A nanobody against a ChsH2 zinc ribbon protein

The surface this nanobody covers is a group of strands and neighbouring loops, where leucine, isoleucine and valine lie among threonines and a glutamine. It belongs to a ChsH2 rubredoxin-like zinc ribbon domain-containing protein from Patulibacter. Every structure and binding effect here is computed, not measured.

Target: MSTPLRIPICDRCALALWPPRTLCPRCGGGAWREGDGSRGRAEQTTDLTGDGAPRLATVRLDAGPVVIARAPGVAAGDRVTLSLDAGALQADPDPGSHDRG

Starting nanobody: QVQLQESGGGLVQPGGSLRLSCIASGRTDSIVFMGWFRQVPGKERTFVSGILLFDDFTYYVNSVKGRFTISRDRAKNTVYLQMNSLKPEDTAVYYCAALDFYTFGFYWGQGTQVTVSS

Predicted complex (target, then binder):
Amino acid sequence: MSTPLRIPICDRCALALWPPRTLCPRCGGGAWREGDGSRGRAEQTTDLTGDGAPRLATVRLDAGPVVIARAPGVAAGDRVTLSLDAGALQADPDPGSHDRG
Amino acid sequence: QVQLQESGGGLVQPGGSLRLSCIASGRTDSIVFMGWFRQVPGKERTFVSGILLFDDFTYYVNSVKGRFTISRDRAKNTVYLQMNSLKPEDTAVYYCAALDFYTFGFYWGQGTQVTVSS
Repeated sequence: MSTPLRIPICDRCALALWPPRTLCPRCGGGAWREGDGSRGRAEQTTDLTGDGAPRLATVRLDAGPVVIARAPGVAAGDRVTLSLDAGALQADPDPGSHDRG
Repeated sequence: QVQLQESGGGLVQPGGSLRLSCIASGRTDSIVFMGWFRQVPGKERTFVSGILLFDDFTYYVNSVKGRFTISRDRAKNTVYLQMNSLKPEDTAVYYCAALDFYTFGFYWGQGTQVTVSS
């Protein structure tokens, strides 16, 4: 079962990041709130050769951080939705998007 | 600049095992994915297995699932490929690869030969 990505946001300096950390790397704060990490835009993708090879992408989240996700069917510039599926971060192209990136 | 050094290749009989190692050195702080590719002469290099370094999530090509296991040692900047139940079709040069976050391009090792013959 996949779930929309939720990301930690530092309560002190508002840095959003993935994966979660105990202390904020920017300001040293230890308090975090949960934010929406489920929307972003793919910037770069890999082309790996082999049956079952993953397609990986860098995705710039609307919340700010850049993350790496499995990205089947995703091209650079696509709007994407991010989810966790069994602990794996996945990006899927947004349905009906006219943002051709 | 990242340098990758493979070791652990060799000649084994079908059903045998080998463990490949790859040590990364140099400017490794931006490496986000490490893994193994293989190449048979006259064919393109193809993905075998990899690990995302920030969450240790692992990937395998279908033909090696259940037989190969990728792991890593964070302290030594080293990834390992344990190859069990080897078959003649696993014969290839195995390359270590490391993905740079900023360029999203791969660094490559020099390769280590794995030969599985009856």

Residues are numbered sequentially along each chain, not by an antibody scheme. All substitutions are in the nanobody, and each variant is compared with the parent sequence, the best design up to that point.

F104->L changes a CDR3 ring that rests against target Q44, T45, T46, L56, A57, T58 and I68. How does this variant stack up against the parent sequence on predicted binding? It falls behind. Leucine keeps Q44 through T46 and T58 but loses L56, A57 and I68. Though hydrophobic, it is probably too small to cover the patch.

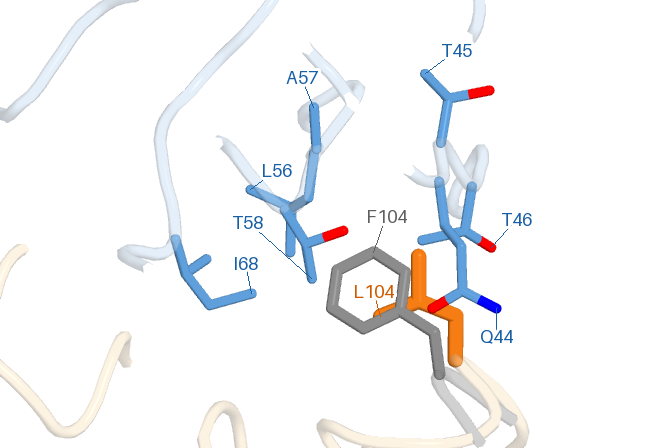
F104->L beside target Q44, T46, L56, T58 and I68, with the old side chain gray, the new one orange and target residues blue. Only one of the repeated predictions is pictured each time, with dashes for its possible hydrogen bonds; some don't hold up in repeat predictions, and the text doesn't count them.

Consider L52->I in CDR2, where leucine only grazes target I68. Does it raise, lower or preserve predicted binding? It roughly preserves it. Isoleucine meets target L56, while binder L99 loses target T46. The two similar side chains seem interchangeable here, and the parent sequence keeps leucine.

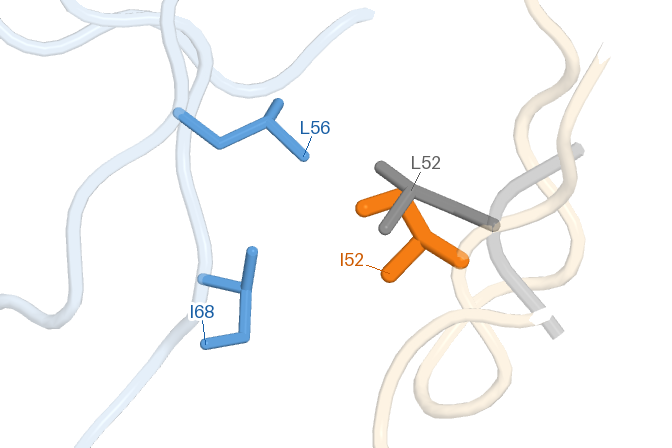
L52->I with target L56 and I68.

F33->Y adds a hydroxyl to a CDR1 ring lying against target L56. How does it change modelled binding? It erodes it. Tyrosine keeps L56 and reaches target P54, but the backbone hydrogen bond between binder F47 and target T49 disappears. Accommodating the hydroxyl may shift the neighbouring framework.

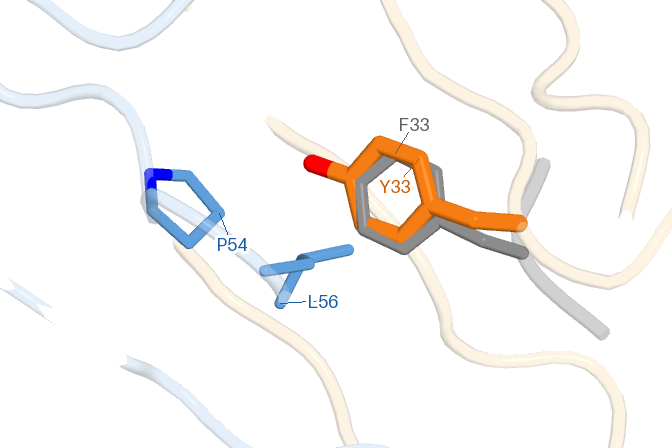
F33->Y with target P54 and L56.

F104->P puts proline in place of the ring spanning target Q44 through T46, L56 through T58, and I68. What is the predicted effect on binding? Strongly negative. The variant cannot be placed reliably on the target. Proline removes the aromatic surface and constrains the backbone, and either could unsettle CDR3.

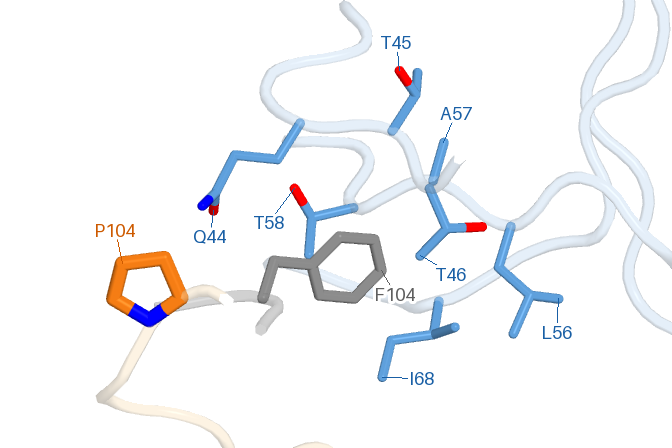
F104->P laid onto the parent's pose, with target Q44, T46, L56 and T58.

F104->Y keeps the ring on those same target residues and adds a hydroxyl. How does it change predicted affinity? It probably lowers it. The modelled complex is too uncertain for contacts to be read. The site may lack room or a hydrogen-bond partner for the hydroxyl.

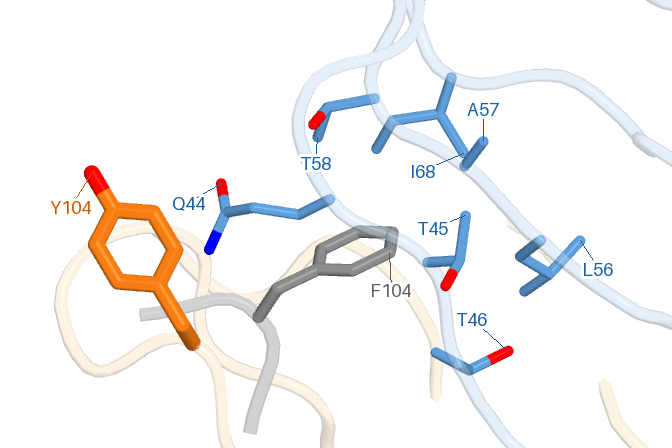
F104->Y laid onto the parent's pose, with target Q44, T46, L56 and T58.

F54->Q + Y59->W changes two CDR2 rings, the first touching target W18 and P19, the second target P54 and R70. Where does this variant stand on predicted binding? Ahead, and it becomes the parent sequence. Glutamine touches W18 and I68 and hydrogen-bonds to the I68 backbone, while tryptophan keeps P54 and trades R70 for L56. An amide suits an available strand backbone, but this pairing cannot show which substitution helps.

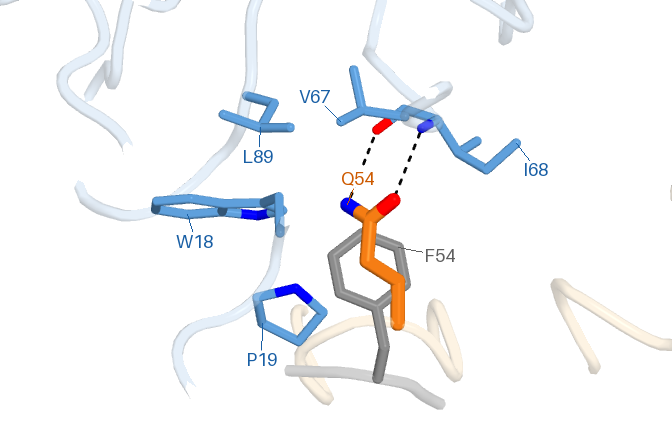
F54->Q with target W18, P19, V67, I68 and L89.

Take F33->R + F106->R, replacing a CDR1 ring on target L56 and a CDR3 ring on target L48. Is binding expected to rise, fall or hold? It falls steeply, and no dependable arrangement of the complex emerges. Charged groups are likely poor partners for two leucines, although the blame cannot be divided between them.

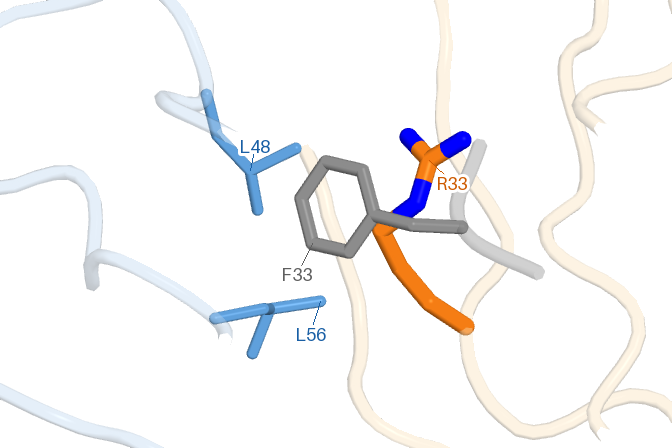
F33->R with target L48 and L56.

F57->N + F104->H alters a CDR2 ring touching target G87 and A88, and the CDR3 ring now covering target Q44 through T46 and L56 through T58. What does this do to modelled binding? It erodes it badly. Asparagine keeps A88 and hydrogen-bonds to the G87 backbone, and binder N62 gains hydrogen bonds to target D51. Histidine, however, retains only Q44 and T58, and binder F101 loses target I68. The new polar contacts apparently cannot repay the lost packing.

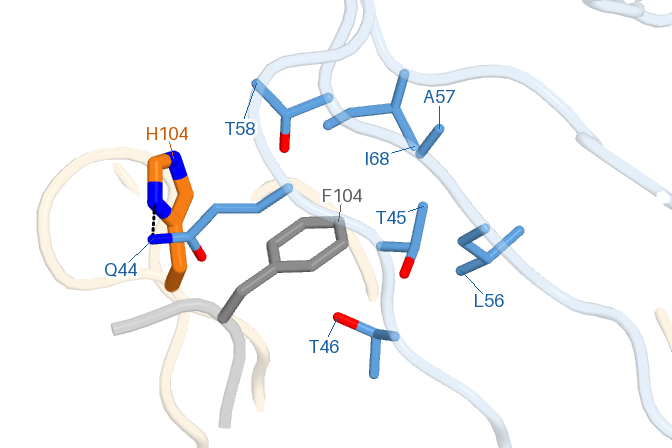
F104->H with target Q44, T46, L56, T58 and I68.

F104->S puts a small polar side chain where the ring covers those two target strands. What is the effect on predicted binding? Very negative. Serine touches only target Q44, with which it forms a hydrogen bond. Binder F106 gains target T46, but F101 loses target I68. Much of the patch is probably left poorly covered.

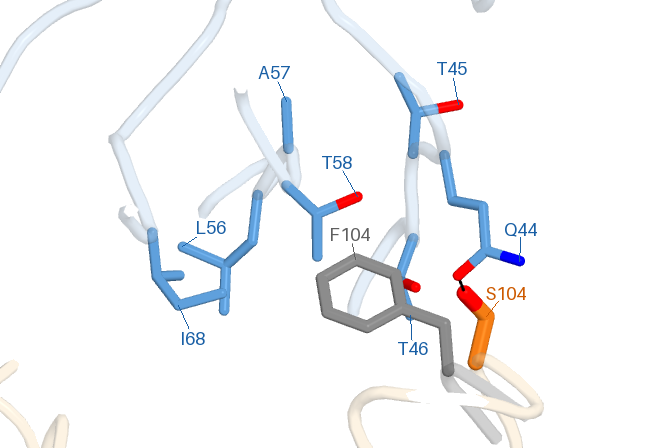
F104->S with target Q44, T46, L56, T58 and I68.

F104->H now replaces that ring alone, over target Q44 through T46 and L56 through T58. How does predicted affinity respond? It probably drops a long way. Histidine keeps all those neighbours except L56 and hydrogen-bonds to T46 and T58, including the T58 backbone. Burying a polar ring may cost more than these bonds return. This substitution could by itself account for the decline seen alongside F57->N.

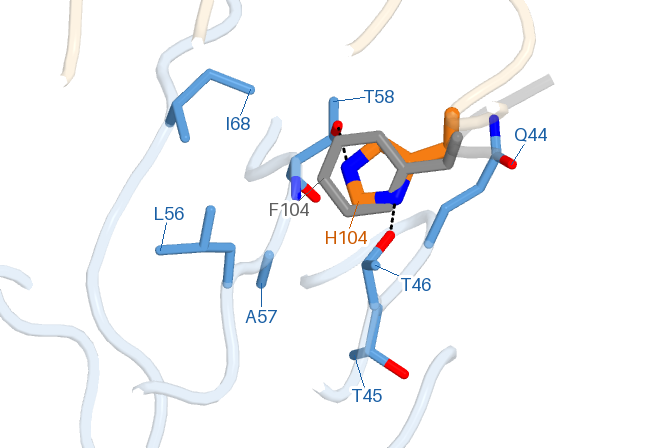
F104->H with target Q44, T45, T46, A57 and T58.

L99->D + F104->Y changes a CDR3 leucine touching target T46, together with the ring across the two strands. How does it compare with the parent sequence on predicted binding? It trails far behind, with no trustworthy placement. Tyrosine was already unfavorable in the starting design, and a partly buried charge may add to the cost, but aspartate is never tested alone.

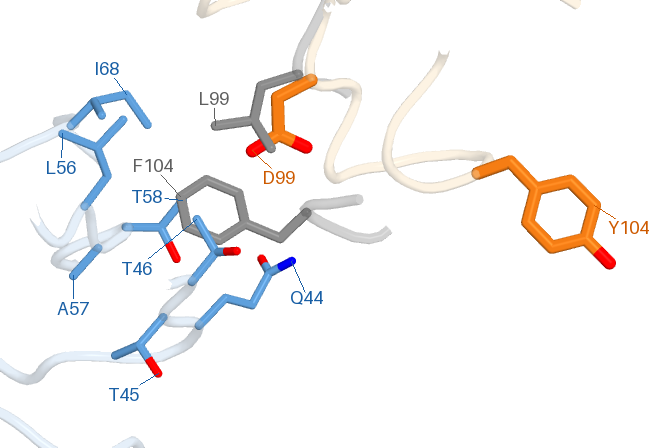
L99->D + F104->Y laid onto the parent's pose, with target Q44, T46, L56 and T58.

Consider F57->V, shrinking the CDR2 side chain that touches target G87 and A88. Does predicted binding go up, go down or stay put? It goes up, and this variant becomes the parent sequence. Valine keeps only A88, and binder Y102 loses a backbone hydrogen bond to target Q44, so the contacts do not explain the gain. Perhaps a compact, beta-branched residue better suits the nanobody's own structure here.

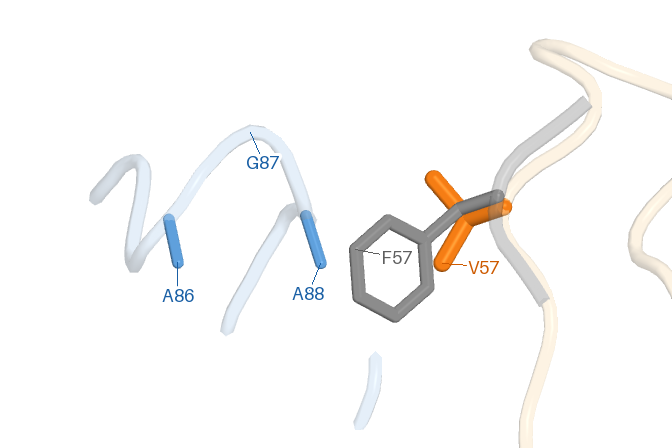
F57->V with target A86, G87 and A88.

V57->N + F101->L replaces the valine on target A88 and a CDR3 residue that contacts target T58 and V66 and makes a backbone hydrogen bond to Q44. Briefly, how does modelled binding change? It weakens greatly. Asparagine still touches A88, but leucine only skims Q44, T58 and I68. Lost aromatic packing is a plausible cause, though asparagine may contribute.

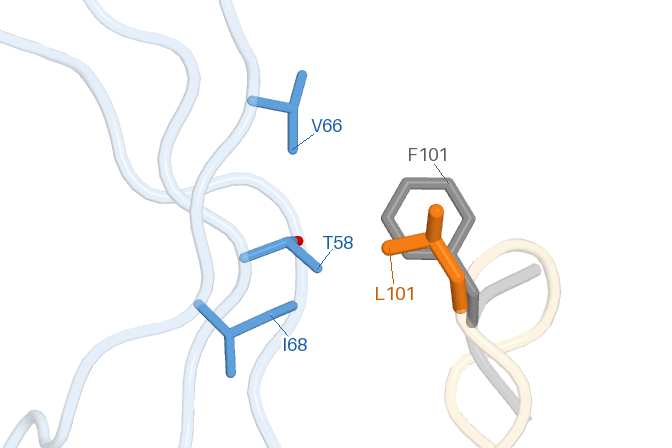
F101->L with target T58, V66 and I68.

W59->M + F104->V removes one ring from target P54 and L56 and another from target Q44 through T46 and L56 through T58. What is the computed effect on binding? Sharply negative. Methionine keeps only P54 and valine only Q44, and binder F101 loses its backbone bond to Q44. Both lose L56, so thinner hydrophobic coverage is a likely reason, with neither substitution isolated.

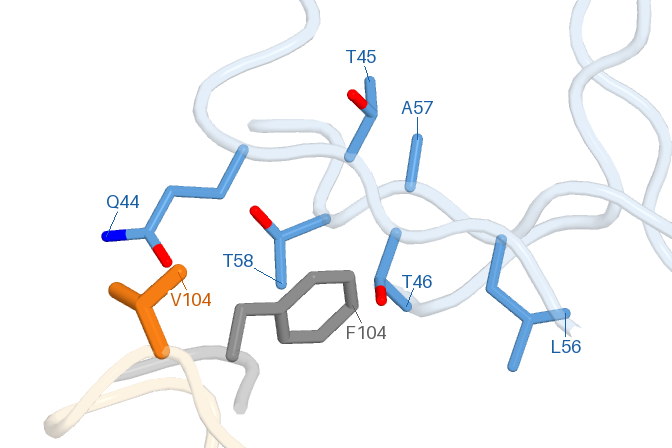
F104->V with target Q44, T46, L56 and T58.

Q54->M replaces the CDR2 glutamine that touches target W18 and I68 and hydrogen-bonds to the I68 backbone. What happens to predicted affinity? It probably falls a great deal. Methionine lies against W18 and P19, much as the original phenylalanine did, and loses I68. Binder F101 also loses its backbone bond to target Q44. Since methionine is similar in size but has no amide, glutamine's hydrogen bond appears to matter.

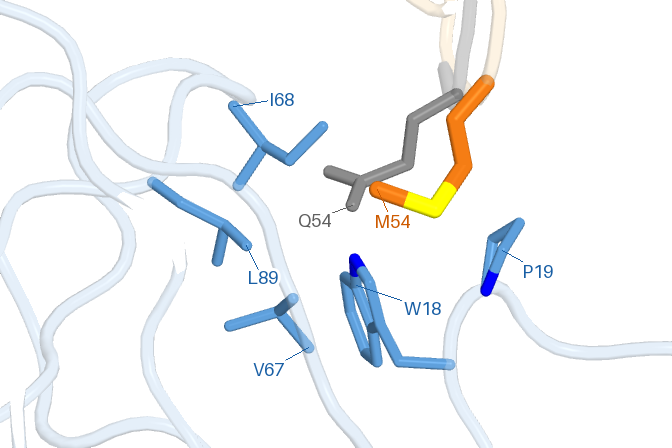
Q54->M with target W18, P19, V67, I68 and L89.

W59->Y restores the original CDR2 residue where tryptophan touches target P54 and L56. How does this variant stack up on predicted binding? It comes out ahead and is carried forward. Tyrosine keeps both contacts and regains R70, while binder V61 gains target G50 and binder Q54 loses target W18. The narrower ring may fit better between proline and arginine. This suggests that the earlier gain from F54->Q + Y59->W came from glutamine.

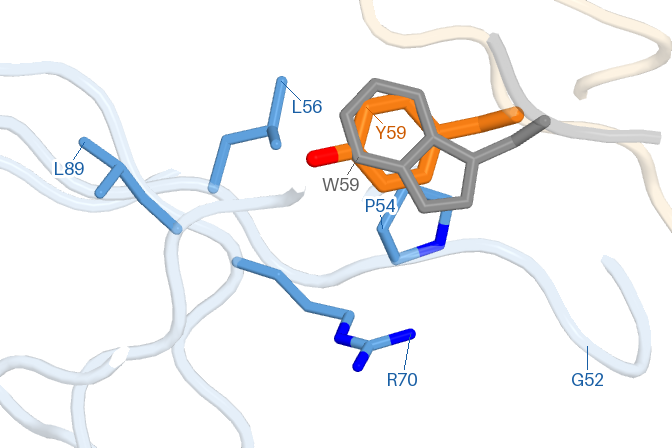
W59->Y with target G52, P54, L56, R70 and L89.

The best design differs from the start by F54->Q + F57->V. It is predicted to bind far better, and its interface is modelled with confidence.

Final nanobody: QVQLQESGGGLVQPGGSLRLSCIASGRTDSIVFMGWFRQVPGKERTFVSGILLQDDVTYYVNSVKGRFTISRDRAKNTVYLQMNSLKPEDTAVYYCAALDFYTFGFYWGQGTQVTVSS

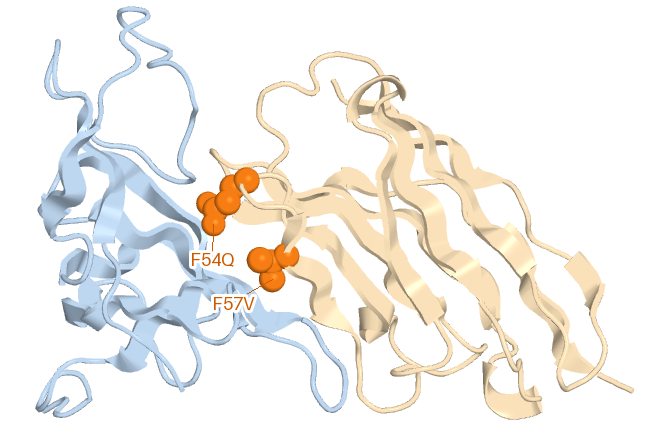
The final complex, with the target pale blue, the binder pale orange and the side chains that differ from the start as orange spheres.

The predictions favor a binder that covers this target's strands with nonpolar rings. Phenylalanine at binder 104, spanning target Q44 through T46 and L56 through T58, outperforms every replacement tried. Binder F33, on target L48 and L56, is preferred to tyrosine. Binder F101, on target T58, V66 and I68, and F106 and L99, on target L48 and T46, also look worth keeping, though they were changed only in pairs.

In CDR2, the predictions favor glutamine at 54 to bond with the target's I68 backbone, compact valine at 57 beside target A88, and tyrosine at 59 against target P54, L56 and R70. Position 52 accepts leucine or isoleucine. Framework F47 and N62 add backbone hydrogen bonds to target T49 and D51. The modelled results argue against shrinking the CDR3 rings, placing charges against the target's leucines, or trading broad nonpolar packing for extra hydrogen bonds.